Target, a SWIM-type domain-containing protein from a Nitrososphaeria archaeon: MRMEERLRIKLIVDRNAVKRHIFLPSNIEVWTVVGDECDYLVNEKPLFCTCKDFYYLCLIKKRKRMCYHLKALSLAKRKGKYTTYYFNDEELNLFIKLIFSNLK

Starting minibinder: MDAFERFLEEELDDDRRSRRRRRLERGFLIPNIVGFAYILFQYGKTFSAEEVFEELLEELREEGGDEEVSRQIARFKRAFKEIIEEARQ

Modelled complex:
């Protein structure tokens, strides 16, 4: 892993940019990483990120397995460095709409 | 197979009859829709998410045509099935 990428991952985790969203009563758990331009949805199983790096390099070209947002998610979970927010299930539709409408 | 995965299958079948090709400017949204559908599938799904995704898919069909949207759904459905299968081993 390159030095610049390691620093970027560390900064994401240290600035508390990893967020856990829990929707009740279904207990759906959705994770995001706050980016410079938008928030990205991230997930470990299945491996998934809404960023264009994951789209082009992980899904289409298959040149790497994870984008740096996914590496930041993994690190944040291991260190317990994230914030948890709670929602009603009825708010899931709006949450998804806001994330997808702002993707860059 | 739940109702949302069936919805994606039916969207694919509807697009088979389209022969038009168009550039899909927001094509990167399709793997995000498919990926999140599989996440919700693991939780037993919620009906509210289907409405948002249906709206987004309709916008994409207007942008790039039914055939191209269906082709991308099938492509990424296949990719995510591989990811899911590997994670369960």
């Amino acid at each position: 892993m390159r030095m610049e990428e390691r620093l970027r991952i560390k900064l994401i985790v240290d600035r508390n940019a990893v967020k856990r969203h829990i929707f009740l009563p279904s207990n759906i758990e959705v994770w995001t990483v706050v980016g410079d331009e938008c928030d990205y949805l991230v997930n470990e199983k299945p491996l998934f990120c809404t960023c264009k790096d994951f789209y082009y390099l992980c899904l289409i070209k298959k040149r790497k397995r994870m984008c740096y947002h996914l590496k930041a998610l993994s690190l944040a979970k291991r260190k317990g460095k994230y914030t948890t927010y709670y929602f009603n299930d009825e708010e899931l539709n709006l949450f998804i709409k806001l994330i997808f409408s702002n993707l860059k | 197979m739940d109702a949302f995965e069936r919805f994606l299958e039916e969207e694919l079948d509807d697009d088979r009859r389209s022969r038009r090709r168009r550039r899909l400017e927001r094509g990167f949204l399709i793997p995000n829709i498919v990926g999140f559908a599989y996440i919700l599938f693991q939780y037993g799904k919620t009906f509210s998410a289907e409405e948002v995704f249906e709206e987004l898919l309709e916008e994409l069909r207007e942008e790039g045509g039914d055939e191209e949207v269906s082709r991308q759904i099938a492509r990424f459905k296949r990719a995510f099935k591989e990811i899911i299968e590997e994670a369960r081993q």

The target site combines a hydrophobic patch (I96, F100, L103), strand residues (I28, V30, L41), a loop (P46, F48, T50) and a helix carrying K52, Y55 and L59. The binder meets it with three helices, chiefly the first. Nothing here is measured in a lab: both the structures and the effects of edits are computed.

## Step 1: P31Y

Binder P31, in helix 1, rests against target Y55. With tyrosine there, predicted binding is improved, and the edit is kept. The new ring reaches target F48, F54 and L59 as well as Y55. It probably fills a hydrophobic recess that proline cannot, and removing proline may also steady the helix.

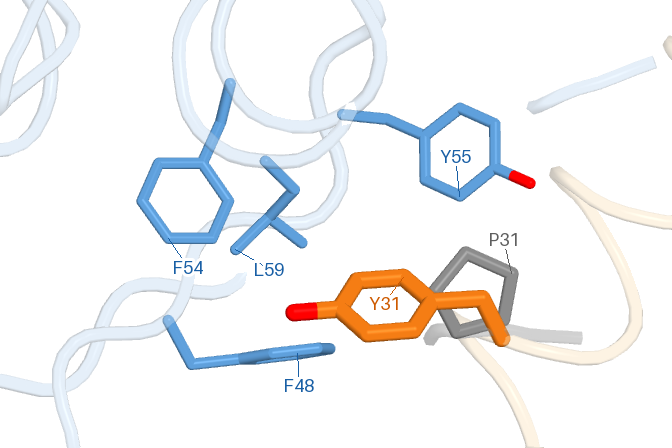
P31Y (old side chain gray, new one orange) with target F48, F54, Y55 and L59 (blue). Each close-up shows one of several predicted models, with close polar atoms joined by dashes; the text goes by what most predictions agree on, which may be fewer bonds.

## Step 2: V52G

Binder V52, in helix 2, lies against target N93, I96 and K97. Glycine is disfavored by the calculation and is dropped. Only a backbone hydrogen bond to target N93 remains, so the likely cost is lost nonpolar contact, perhaps with a looser helix.

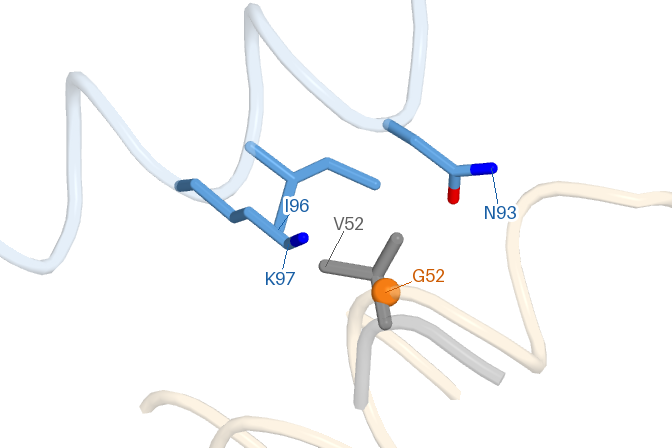
V52G with target N93, I96 and K97.

## Step 3: E25R+F53N

Binder E25 (helix 1) grazes target Y56, while binder F53 (helix 2) contacts target I96 and F100. Predicted binding is essentially unchanged, and neither edit is kept. The arginine finds no steady partner and the asparagine only brushes target F100, suggesting that the ring at 53 is dispensable here.

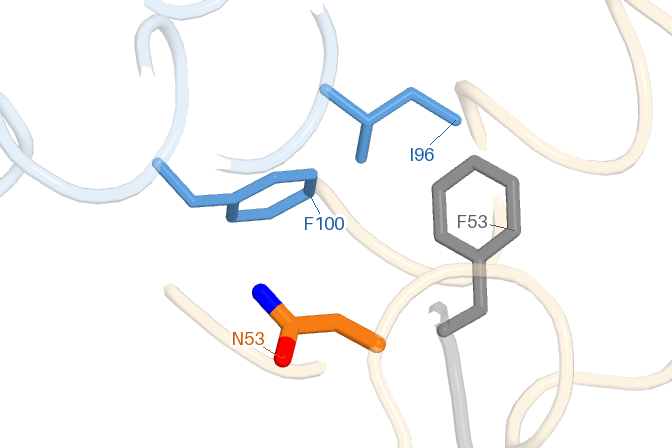
F53N with target I96 and F100.

## Step 4: F47V+F53R+E59K

Binder loop residue F47 leans on target I28. In helix 2, binder F53 meets target I96 and F100, and binder E59 skims target K104. The variant ranks far lower and is discarded. Valine makes only glancing contact with target L92, N93 and I96, and neither new basic residue engages the target. Positive charge near target K97 and K104 may hurt, but the edits cannot be separated.

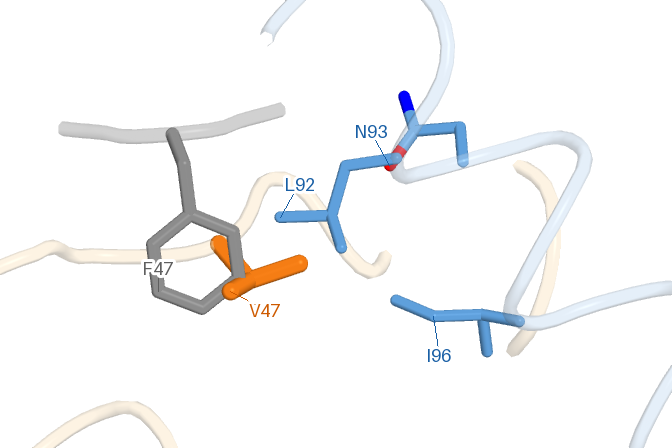
F47V with target L92, N93 and I96, the old binder laid onto the new pose.

## Step 5: N32D+F36L+E55W

In helix 1, binder N32 hydrogen-bonds to the target T50 backbone, and binder F36 nestles among target V30, L41, F95, I96, I99 and F100. Binder E55, in helix 2, lightly touches target K97. The predicted effect is strongly negative, and the set is dropped. The binder cannot be placed reliably, so there are no new contacts to interpret and no single edit to blame.

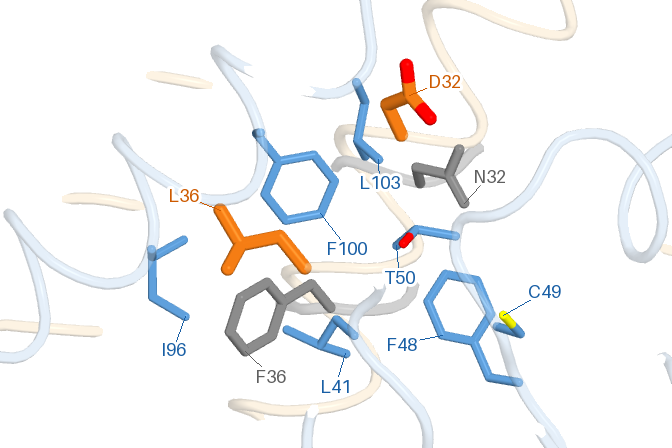
F36L and N32D with target L41, F48, T50, I96, F100 and L103.

## Step 6: Y31L+F36D+A49Y

Binder Y31 and F36 occupy their two hydrophobic sites, and binder A49 (helix 2) sits at the fringe of target L92, N93 and I96. The calculation strongly disfavors this variant, which is set aside. Again no dependable arrangement emerges. Burying aspartate among nonpolar side chains is a plausible cause, though the other edits may contribute.

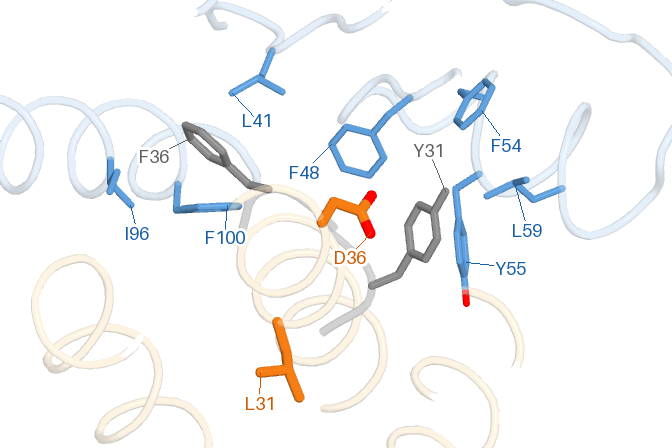
F36D and Y31L with target L41, F48, F54, Y55, I96 and F100, the variant laid onto the earlier pose.

## Step 7: Y31I+G35F+Y43I

Along binder helix 1, Y31 fills its recess, G35 is just within reach of target F48, and Y43 contacts target I28 and hydrogen-bonds to the target E29 backbone. Predicted binding is greatly reduced, so the edits are dropped. The binder shifts, I31 loses target F54 and L59, and I43 lacks the hydrogen bond. Binder F35 gains target L41, N43 and F48, but its bulk may displace the helix.

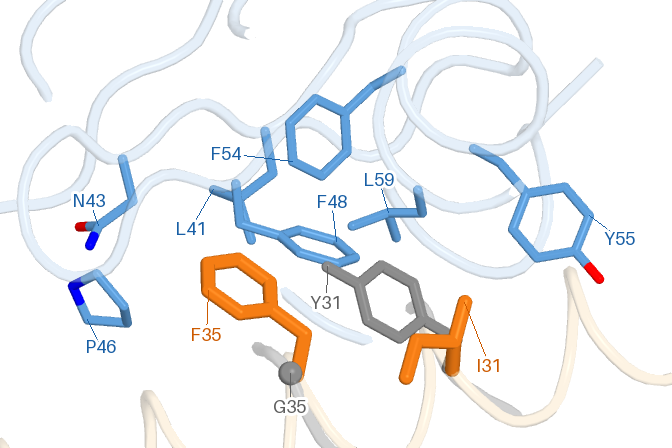
Y31I and G35F with target L41, N43, F48, F54, Y55 and L59.

## Step 8: G35F+F36I+L56I

Binder G35 grazes target F48, binder F36 spans the hydrophobic patch and strands, and binder L56 (helix 2) covers target F100. The combination is predicted to destabilize the complex severely and is not kept. Binder I56 retains its partner and F35 reaches target P46 and F48, but I36 holds only target L41 and I96. A smaller anchor beside a bulkier neighbor probably fits poorly.

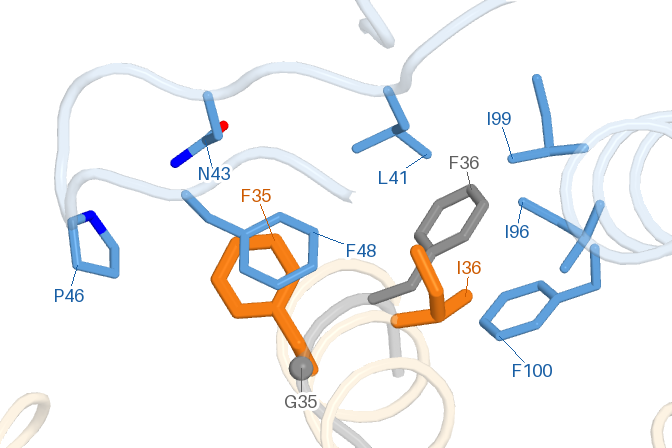
F36I and G35F with target L41, P46, F48, I96, I99 and F100.

## Step 9: F47I

Binder F47 rests on target I28. The variant ranks about level with the best design so far, which stays as it is. Isoleucine makes the same contact, so this loop position seems not to need a ring.

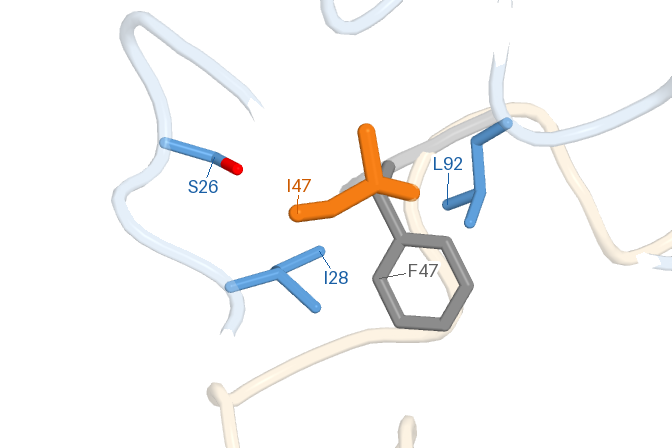
F47I with target S26, I28 and L92.

## Step 10: E55W

Binder E55 makes slight contact with target K97. Tryptophan alone has a large negative predicted effect and is discarded. No trustworthy complex is modelled, which so light a contact does not readily explain. Lost charge complementarity or added bulk may matter. This edit could by itself account for step 5.

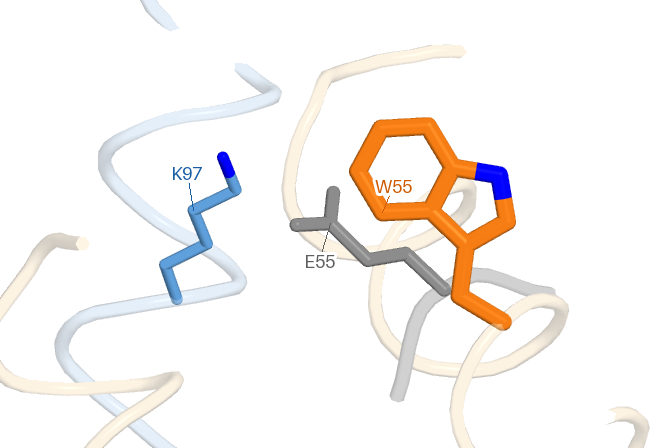
E55W with target K97, the variant laid onto the earlier pose.

## Step 11: E25D+Y31R+F76L

Binder E25 brushes target Y56, binder Y31 sits among target F48, F54, Y55 and L59, and binder F76 (helix 3) touches target Y55. The result ranks much lower and is dropped. In a shifted pose, binder L76 keeps its contact and D25 skims target K52 and N102. Binder R31 turns toward target T50 and K52, keeping only Y55 of the old partners. Vacating the recess is a likely contributor.

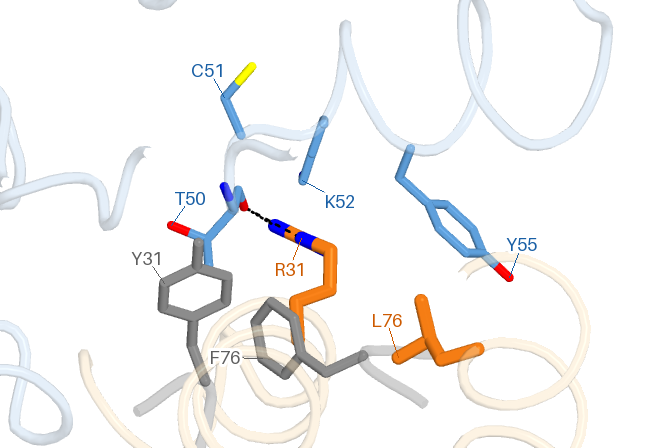
Y31R and F76L with target T50, C51, K52 and Y55, the old binder laid onto the new pose.

## Step 12: A49I

Binder A49 lies at the edge of target L92, N93 and I96. The predicted effect is neutral, and alanine stays. Isoleucine makes no lasting target contact, so the extra bulk appears to go unused.

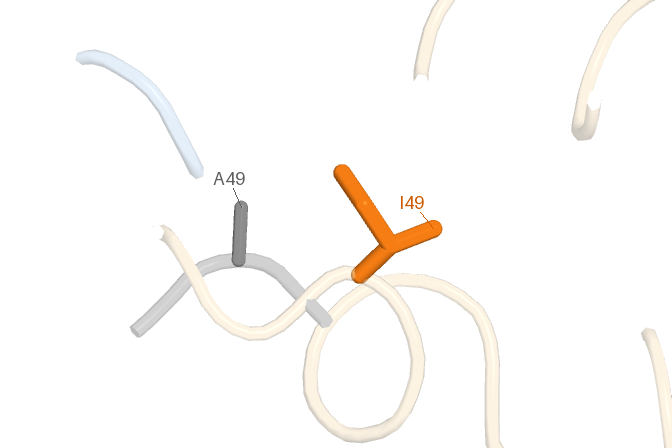
A49I, the old binder laid onto the new pose, with no target residue near enough to draw.

## Step 13: I39M+L56R+I84R

Binder I39 (helix 1) contacts target N43 and F48, binder L56 meets target F100, and binder I84 (helix 3) touches target P46. Predicted binding is reduced, and the set is dropped. Methionine adds target L41 and R56 still lies against target F100, but R84 loses its contact. Binder F80 and I83 also lose contacts with target F48 and P46, so helix 3 may be less well seated.

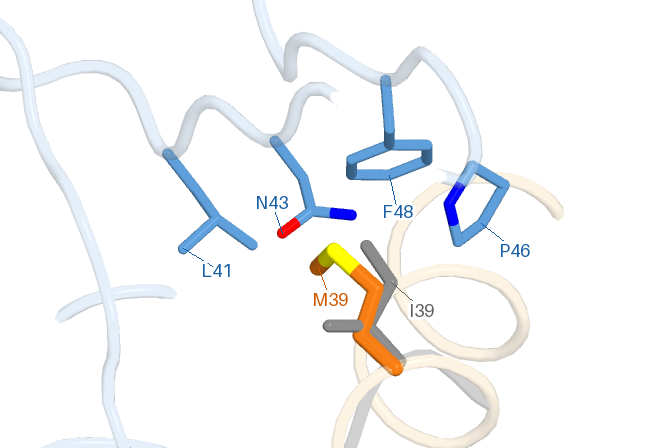
I39M with target L41, N43, P46 and F48.

## Step 14: L40G

Binder L40, in helix 1, touches target I96. Glycine is heavily disfavored by the calculation and is not kept. The binder's placement becomes uncertain. That seems a steep price for a modest contact, so glycine may also weaken the helix carrying binder Y31 and F36.

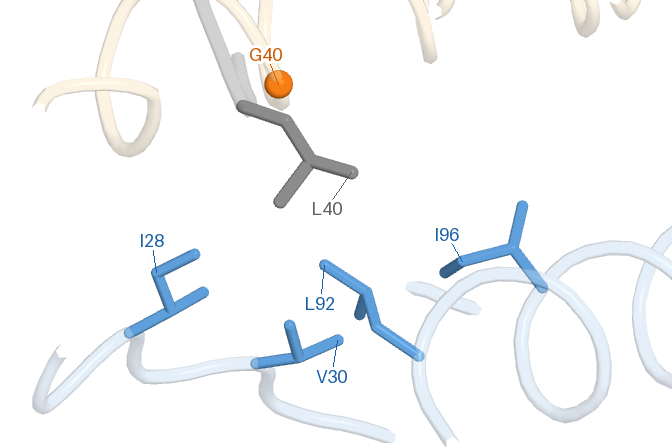
L40G with target I28, V30, L92 and I96.

## Step 15: L24A+F28R

In helix 1, the binder L24 backbone hydrogen-bonds to target Y56, and binder F28 lies against target T50, C51, K52 and Y55. The pair is predicted to stabilize the complex and is carried forward. Alanine keeps the hydrogen bond and settles against target Y56, to which binder E25 now also hydrogen-bonds. Arginine bonds to the backbone of target T50 and L103. These polar contacts may outweigh its closeness to the like-charged target K52, though neither edit is tested alone.

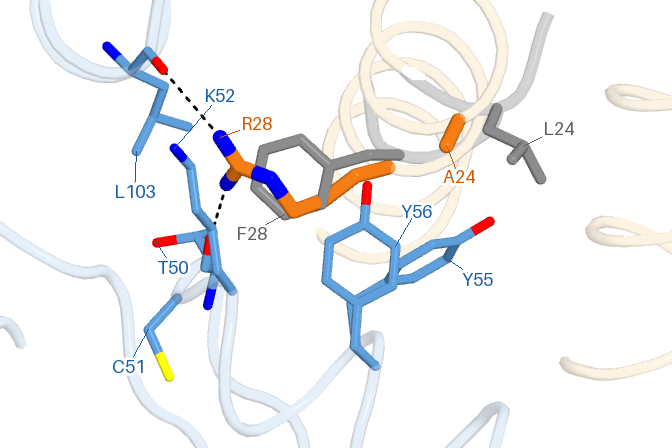
F28R and L24A with target T50, C51, K52, Y55, Y56 and L103.

## Step 16: L29R+A37M+I83L

In helix 1, binder L29 contacts target L103, while A37 has no steady partner. Binder I83 (helix 3) touches target P46. The variant ranks higher, and all three edits are kept. Binder R29 and M37 make no stable target contact, and L83 retains target P46, so the edited residues' contacts do not explain the gain. Elsewhere, binder E55 forms a salt bridge with target K97, R28 bonds to the target K104 backbone, and F36 reaches target F48.

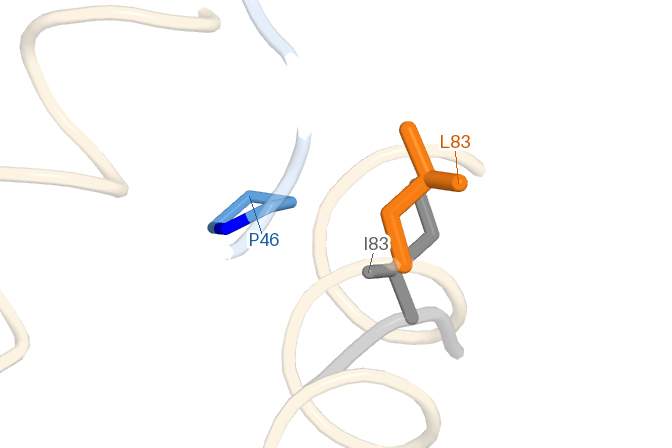
I83L with target P46.

## What the predictions favor

The overall best design carries L24A+F28R+L29R+P31Y+A37M+I83L. It ranks far above the start, with a confidently predicted interface.

Final sequence: MDAFERFLEEELDDDRRSRRRRRAERGRRIYNIVGFMYILFQYGKTFSAEEVFEELLEELREEGGDEEVSRQIARFKRAFKELIEEARQ

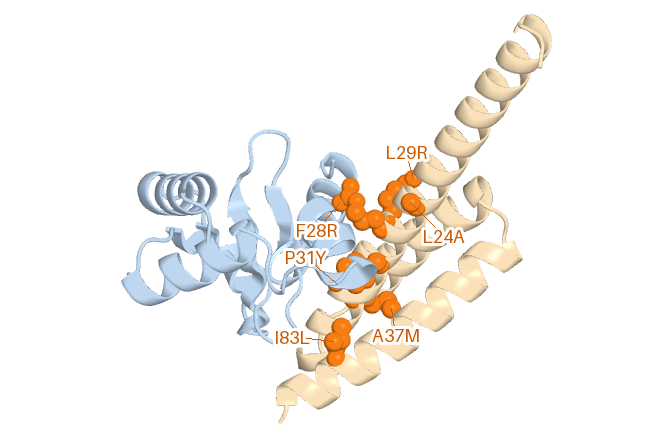
The final complex, with the target pale blue, the binder pale orange and side chains that differ from the start as orange spheres.

The predictions favor a binder whose first helix presents two aromatic anchors: Y31 against target F48, F54, Y55 and L59, and F36 against target V30, L41, F48 and F100. Only Y31 is supported by an isolated edit, but every combination replacing either anchor ranks far lower.

Around these, the modelled interface uses hydrogen bonds from binder R28, N32 and Y43 to the target backbone, and from binder A24 and E25 to target Y56. Nonpolar binder residues cover target I96 and F100 (I33, V52, L56) and the loop at target P46 and F48 (I39, F80, L83, I84). Glutamate at binder position 55 suits target K97, while positions 47, 49 and 53 appear more tolerant.

The calculations argue against glycine at binder positions 40 and 52 and tryptophan at 55. Less certainly, since these come only in combinations, they disfavor phenylalanine at 35, smaller or charged residues at the anchors, and arginine at 56 or 84.